Target, a YgiT-type zinc finger protein from Bacillales: MSRACKCSERMSIRLRTVIYQNKVEIENVPIYYCEACGRSEVFPEVKPELTGLIGKLGAKPDKQQLPFQELSELALLMKKATDEKNKRIPVEKILEERINELLDLLLLAQSLKDEAWAEDARRRLKQISEYALSTYDFT

Starting design, a minibinder of 68 residues: MTILKSMLGSPNGIKTIRKLIRYIAESSPEIRDKYKDILENWSDEEFAEYIKKMPDEEFKEDLKKLMQ

Modelled complex:
């Protein structure tokens, strides 16, 4: 996934902690960052989830740390892909493992008739699959 | 080739794509009818070759049934 800055340079992908109301640290938010001009922007693909989270927190939230990757599968993928422990692991392998995990969770939730859990697993599977379908390997 | 298709380069990746299509087939009659014989009777190698030869846009359309 790549994006050009308004200055025409290519932006890099980074994870940032977003600070809300000087109380909430929202960790591991994927951003595009321009090395040339210092501009950054939150991944458009995760903005709805981030905005929704901030809305739920309200105007006077309690002090807390929230791992955004627990809400966003794309954030989880980026966190795993940039983790030093996974430096040599191809993104497609990380993706394979997560898709299998989500399919197993979905089947388990269905067998337990836990509809809320099943719906959450479906949502996550759709998120990661959409990214995987829209991203090209040039090899 | 999409990053999802590149998973076909490993045995576990093939099984993952196969499992995903099987899940879609449970709720999509179109995907079920298209893939029924393939999912039931073909080896992982035969399946992988079938998907690799499929145009990327056709594969994307099949997988988009997941989002419905």
């Amino acid at each position: 996934m790549s994006r050009a800055c308004k200055c025409s340079e290519r932006m890099s992908i980074r994870l940032r902690t977003v600070i809300y109301q000087n109380k909430v640290e929202i960790e591991n938010v994927p951003i595009y960052y321009c090395e040339a001009c210092g501009r950054s922007e939150v991944f458009p693909e995760v903005k709805p989830e981030l905005t929704g989270l901030i809305g739920k927190l309200g105007a006077k939230p309690d002090k807390q740390q929230l791992p955004f990757q627990e809400l966003s599968e794309l954030a989880l993928l980026m966190k795993k892909a940039t983790d030093e422990k996974n430096k040599r692991i191809p993104v497609e392998k990380i993706l394979e493992e997560r898709i299998n995990e989500l399919l197993d969770l979905l089947l388990l939730a269905q067998s337990l008739k836990d509809e809320a859990w099943a719906e959450d697993a479906r949502r996550r599977l759709k998120q990661i699959s959409e990214y995987a379908l829209s991203t090209y390997d040039f090899t | 080739m999409t990053i999802l298709k590149s998973m076909l380069g490993s045995p576990n990746g093939i099984k993952t794509i196969r499992k995903l299509i099987r899940y879609i087939a449970e709720s999509s009659p179109e995907i079920r009818d298209k893939y029924k014989d393939i999912l039931e009777n073909w080896s992982d190698e035969e399946f992988a070759e079938y998907i690799k030869k499929m145009p990327d846009e056709e594969f994307k359309e099949d997988l988009k049934k997941l989002m419905q």

The site lay on the target's helical stretches from V91 to L106 and from R122 to S134, together with the loop from T135 to F138. Hydrophobic target residues, including L95, I99, L103, L125 and L133, were interspersed with polar ones such as E92, E96 and N100. The binder met this surface with its N-terminal loop and helices 1, 2 and 5.

All structures and effects on binding described here were a prediction model's plausible estimates, and none was measured. Each candidate carried one replacement and was compared with the parent sequence, meaning the best design up to that point.

## Candidate 1: S6H

S6H, in binder helix 1, scored level with the parent sequence and was not kept. Serine only grazed target E92 and D137, and histidine did the same. The larger side chain offered more surface but found nothing new to rest against.

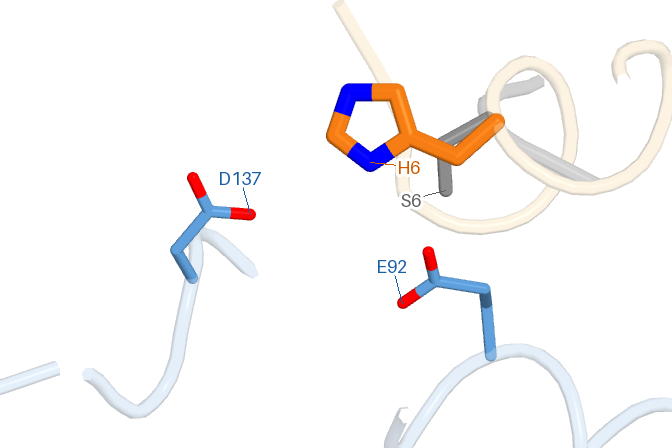
S6H beside target E92 and D137, with the old side chain in gray, the new one in orange and target residues in blue. In every panel, a dashed line is a polar contact in that particular model; the description keeps to bonds found in a majority of the models.

## Candidate 2: D56L

D56L, in helix 5, was predicted to weaken binding. The aspartate had made only glancing contact with target Y136, yet with leucine the binder could not be placed reliably. So faint a contact did not explain the loss.

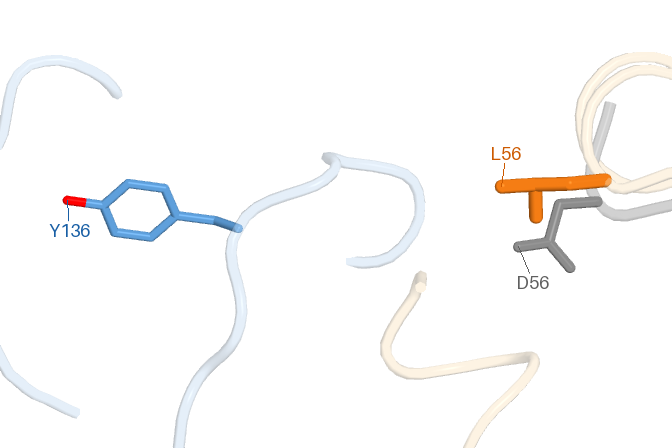
D56L near target Y136.

## Candidate 3: N12Y

The helix 2 replacement N12Y scored below the parent sequence. Asparagine had brushed target K93 and E96, while the tyrosine variant had no dependable binding arrangement. A bulky aromatic ring may have been a poor match for this charged edge of the site.

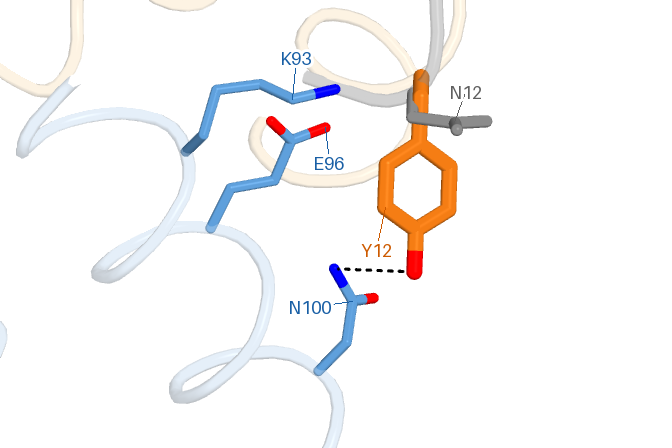
N12Y with target K93, E96 and N100.

## Candidate 4: L20E

L20E, also in helix 2, was predicted to weaken binding severely. Leucine had rested against target L103 and L125, and no credible complex emerged with glutamate. Burying a carboxylate among leucines strips away its water without supplying a polar partner, which probably accounted for the penalty.

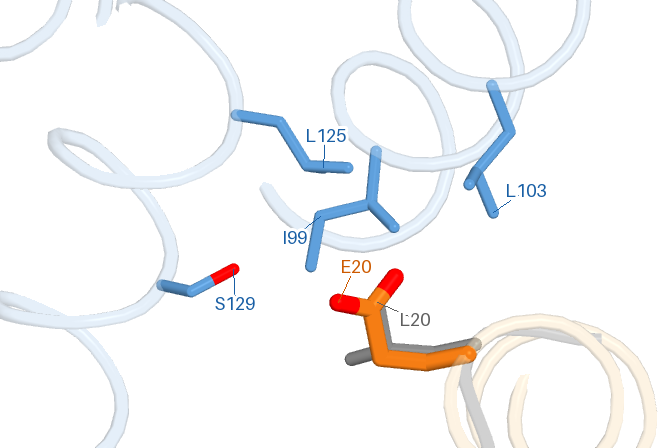
L20E laid onto the parent sequence's pose, with target I99, L103, L125 and S129.

## Candidate 5: L66F

L66F, in helix 5, left predicted binding about the same, so leucine stayed. Both side chains lay against target L125 and K126. Elsewhere, binder T2 gained contact with target L133 and binder I3 gained a backbone hydrogen bond to target A132, while binder I3 and L20 lost their packing against target E92 and L125, respectively. These shifts may have cancelled out.

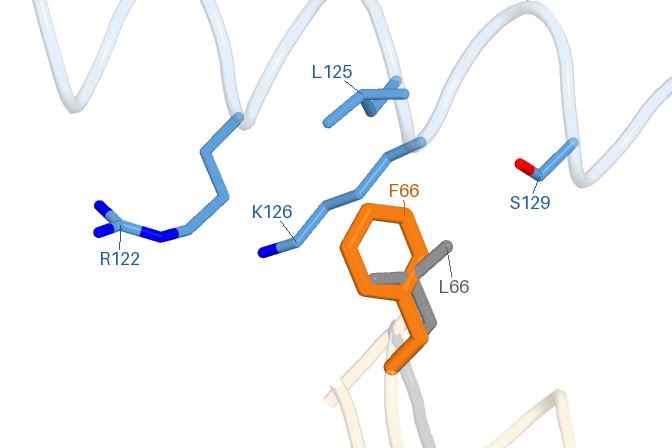
L66F among target R122, L125, K126 and S129.

## Candidate 6: G13L

With G13L in helix 2, the candidate scored below the parent sequence. Glycine had scarcely reached target E96, and leucine left the binder's placement uncertain. Because glycine has no side chain, it fits spaces that exclude other residues, and leucine may have crowded this one.

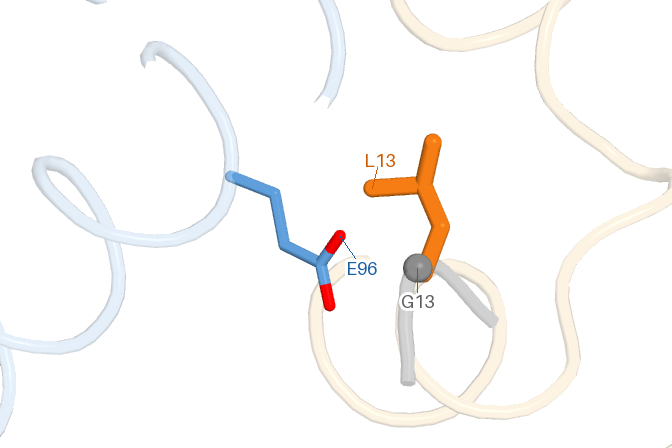
G13L next to target E96.

## Candidate 7: Y23R

Y23R was predicted to weaken binding. From helix 2, the tyrosine had covered target L103, L106 and L125, whereas arginine gave no trustworthy model of the complex. A charged, flexible side chain was probably a poor partner for this cluster of leucines. The starting design remained the parent sequence.

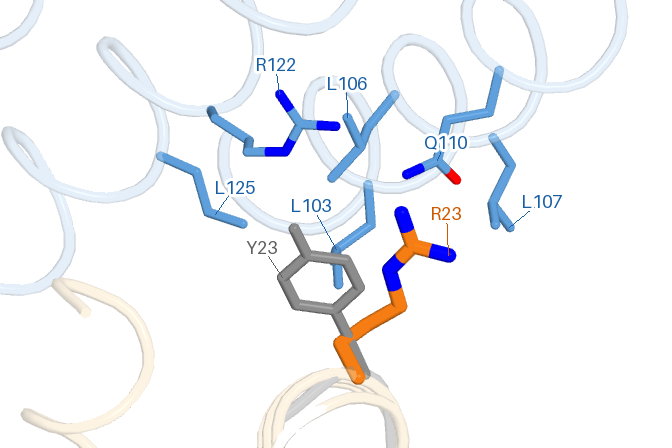
Y23R overlaid on the parent sequence's pose, with target L103, L106, R122 and L125 among the residues drawn.

## Candidate 8: I3L

I3L, in helix 1, was predicted to strengthen binding and was carried forward. Isoleucine had contacted target E92, L95 and T135, with a backbone hydrogen bond to T135. Leucine preserved these, reached the target's M1, V91 and A132, and added a backbone hydrogen bond to A132. Binder M7 also gained contact with target I99.

The two residues are isomers, so shape was the likely cause. Leucine branches farther from the backbone, which may have let it settle more closely into the site.

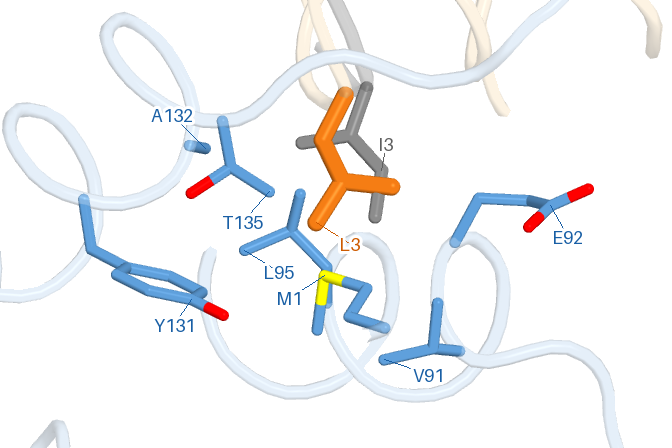
I3L surrounded by target residues including V91, E92, L95, A132 and T135.

## Candidate 9: Y23L

Y23L scored above the parent sequence and joined I3L. In that parent, the tyrosine had touched target L103 and L106 and hydrogen-bonded to R122; leucine retained only L106. Binder L20 gained target I99, but binder L20 and L66 both lost target L125, and binder K19 lost its salt bridge to target D104.

The contacts alone did not explain the gain. A compact, helix-favoring hydrophobic residue may simply have suited this part of helix 2 better than tyrosine or arginine.

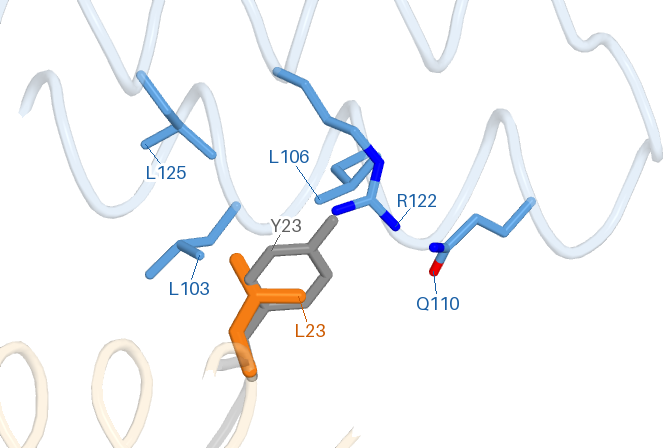
Y23L with target L103, L106, Q110, R122 and L125.

## Candidate 10: M1F

M1F, in the binder's N-terminal loop, scored far below the parent sequence. The methionine's backbone had hydrogen-bonded to that of target D137, but phenylalanine held no consistent contact. The hydrogen bond from binder K60 to target Y136 also disappeared. Although phenylalanine has the same backbone atoms, its rigid ring may have kept them from lining up with the target loop.

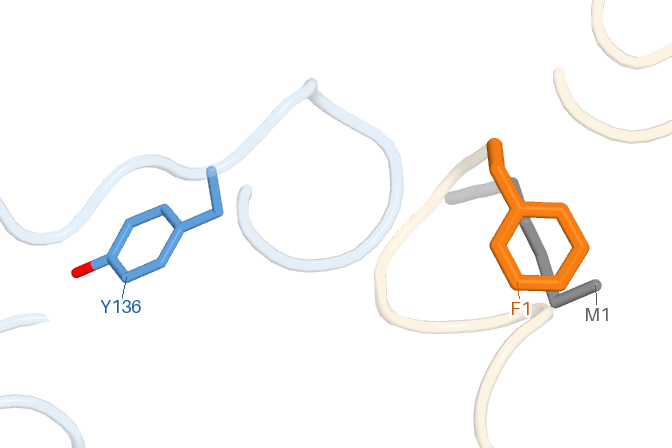
M1F near target Y136.

## Candidate 11: L3R

L3R was predicted to weaken binding greatly. Arginine still touched target V91 and formed a salt bridge with E92 and a hydrogen bond to the Y136 backbone. However, it gave up leucine's packing against target L95, A132 and T135, along with the backbone bonds to the latter two. Binder M1 and L4 lost their backbone bonds to the target too, and binder M7 lost target I99. The new polar contacts apparently could not repay that disruption.

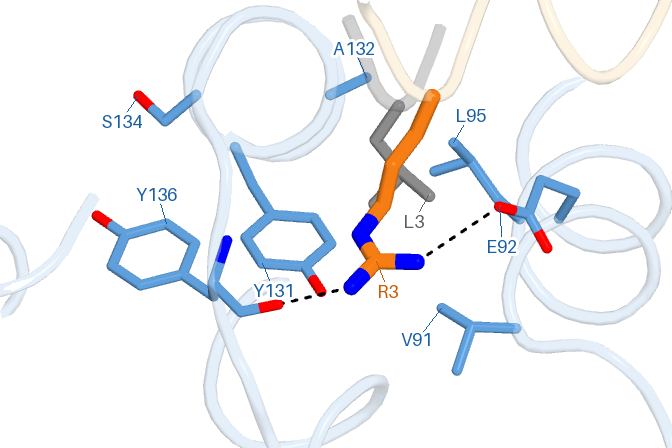
L3R among target residues including V91, E92, L95, A132 and Y136.

## Candidate 12: L63S

L63S, in helix 5, made no appreciable difference to predicted binding and was not adopted. Serine remained against target L133, as leucine had been. Tolerance of so small and polar a residue suggested that leucine's bulk contributed little here, despite being in the interface.

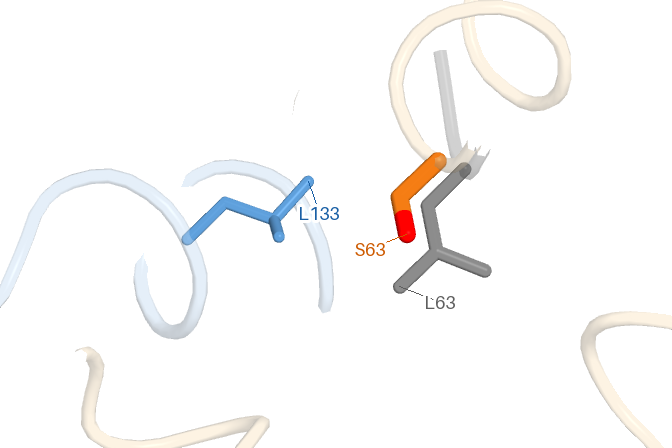
L63S beside target L133.

## Candidate 13: T16M

The helix 2 replacement T16M scored far below the parent sequence. Threonine had nestled against target I99 and N100 and hydrogen-bonded to N100; with methionine, no binding position was convincing. Methionine is longer and lacks a hydroxyl, so crowding, the missing hydrogen bond or both could have been responsible.

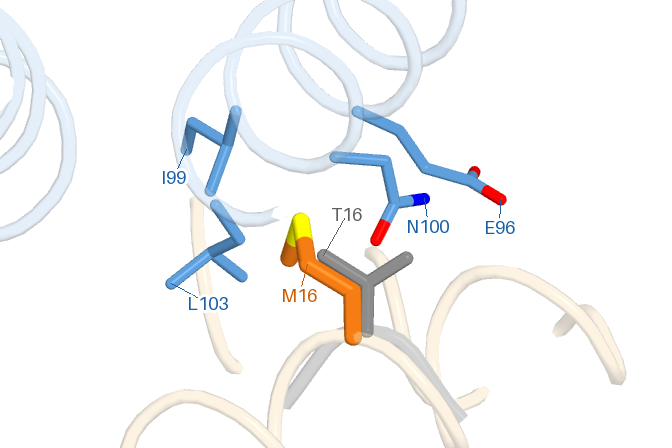
T16M with target E96, I99, N100 and L103.

## Candidate 14: L4M

L4M, in helix 1, was predicted to strengthen binding and was kept alongside I3L+Y23L. Methionine maintained leucine's contacts with target A132 and L133, including the backbone bond to A132, and extended to I99 and S129. Binder L66 regained target L125, while binder K60 lost its hydrogen bond to target Y136. The unbranched, flexible side chain probably filled space that leucine could not reach.

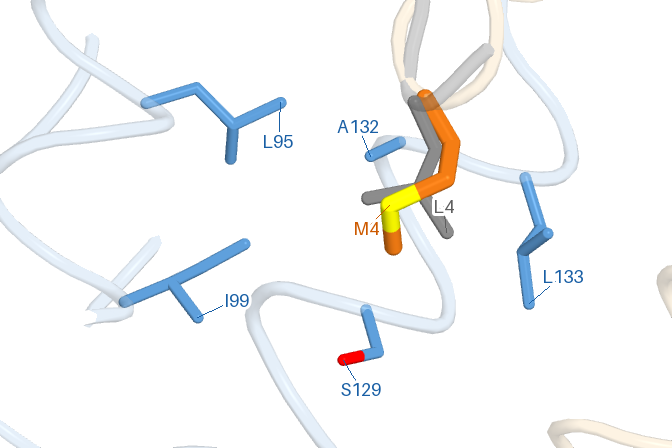
L4M among target L95, I99, S129, A132 and L133.

## Candidate 15: L3Y

L3Y scored below the new parent sequence. Like leucine, tyrosine contacted target V91, L95, Y131 and A132, but it exchanged E92 and T135 for Y136 and F138 and lost the backbone bond to T135. Binder S6 gained target E92, while binder M7 lost target L95. The ring seemed too large to preserve leucine's fit, even though it found other neighbors.

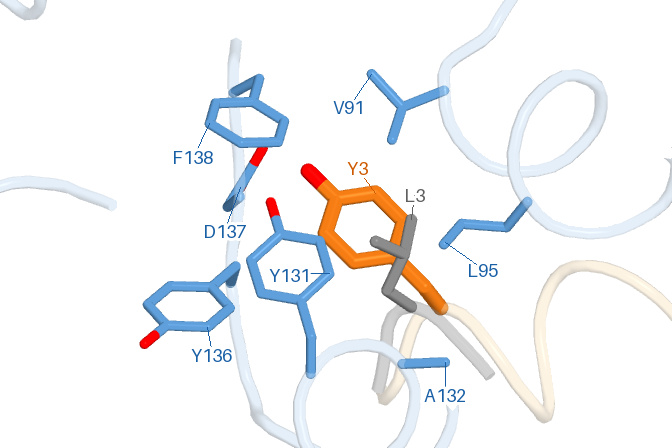
L3Y with target residues including V91, L95, Y131, A132, Y136 and F138.

## Candidate 16: N12R

N12R scored on a par with the parent sequence, and asparagine stayed. Where asparagine had only skimmed target K93 and E96, arginine lay against E96 and formed a salt bridge with it. A flexible, charged residue seemed easier to accommodate here than tyrosine had been, but salt bridges at an interface's edge compete with water and often add little.

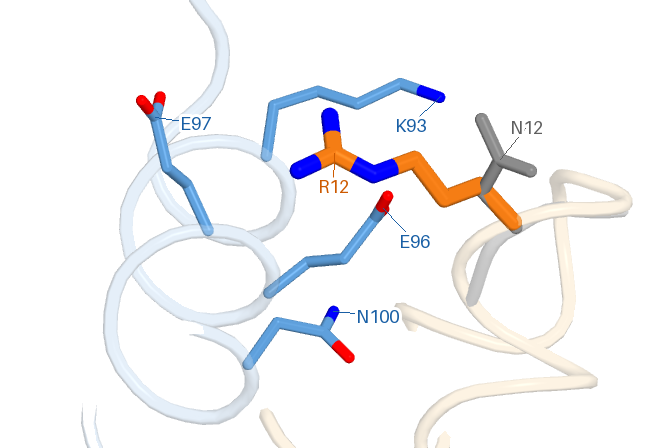
N12R near target K93, E96, E97 and N100.

## Candidate 17: T2E

T2E, in the N-terminal loop, was predicted to weaken binding sharply. Threonine had leaned on target L133 and Y136, and glutamate kept only L133. Both neighbors in the binder were affected: M1 lost its backbone bond to target D137, and L3 lost its backbone bond and packing with target T135. The longer, charged side chain probably disturbed the pairing of the two backbones.

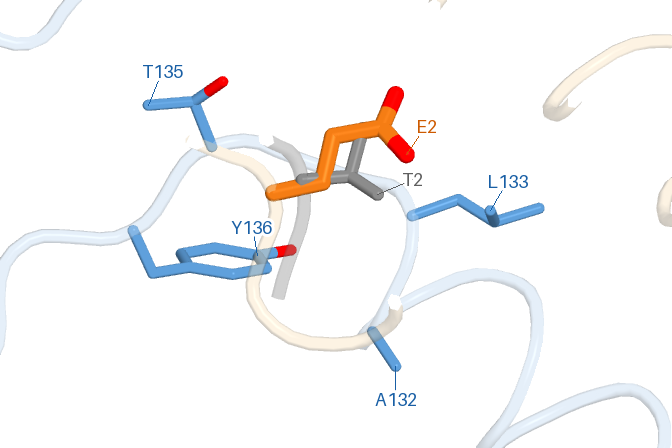
T2E with target A132, L133, T135 and Y136.

## Candidate 18: L20M

With L20M, predicted binding was essentially unchanged, and the replacement was not kept. Methionine contacted target I99 and L103 just as leucine had. Binder K19 traded its hydrogen bond to target N100 for a salt bridge with D104, and packing against target E92 passed from binder L3 to S6. Taken with L20E, this suggested that hydrophobic character mattered more here than exact shape.

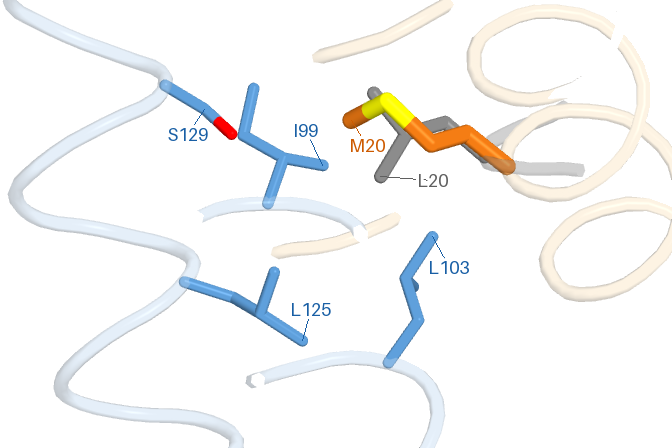
L20M among target I99, L103, L125 and S129.

## The final design and the target's preferences

The best design carried I3L+L4M+Y23L. It scored far above the starting design, and its interface was predicted with confidence.

Final sequence: MTLMKSMLGSPNGIKTIRKLIRLIAESSPEIRDKYKDILENWSDEEFAEYIKKMPDEEFKEDLKKLMQ

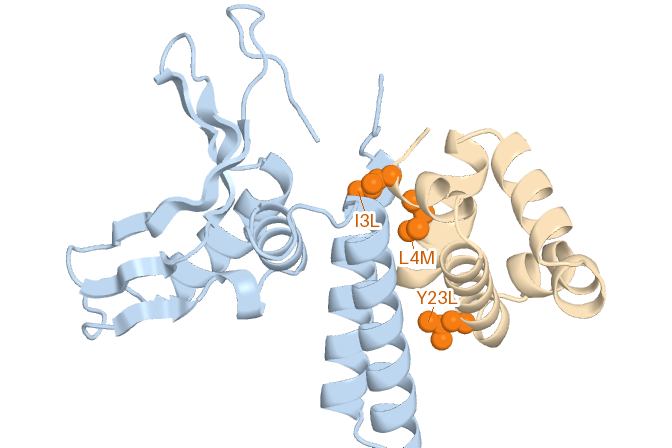
The whole final complex, with the target in pale blue, the binder in pale orange and the side chains of I3L+L4M+Y23L as orange spheres.

The predictions favored a binder whose N-terminus paired closely with the target backbone, through hydrogen bonds from binder M1, L3 and M4 to target A132, T135 and D137. Leucine was preferred at position 3, against target V91, L95 and Y131, over isoleucine, tyrosine and especially arginine. Methionine at position 4 reached target I99, which binder M7 also contacted. Methionine and threonine at positions 1 and 2 were strongly preferred to phenylalanine and glutamate, respectively.

Along helix 2, the predictions favored a small hydrogen-bonding threonine at position 16 facing target N100, leucine or methionine at 20 against target I99 and L103, and leucine at 23 against target L106. Helix 5 covered target L125, K126, E130 and L133 and was more tolerant at the packing positions tested, accepting serine at 63 and phenylalanine at 66, although leucine at 56 was disfavored.

The changes to avoid, by these predictions, were charge at binder positions 3, 20 and 23, bulky hydrophobic or aromatic residues at 12, 13 and 16, and anything that loosened the N-terminal backbone pairing.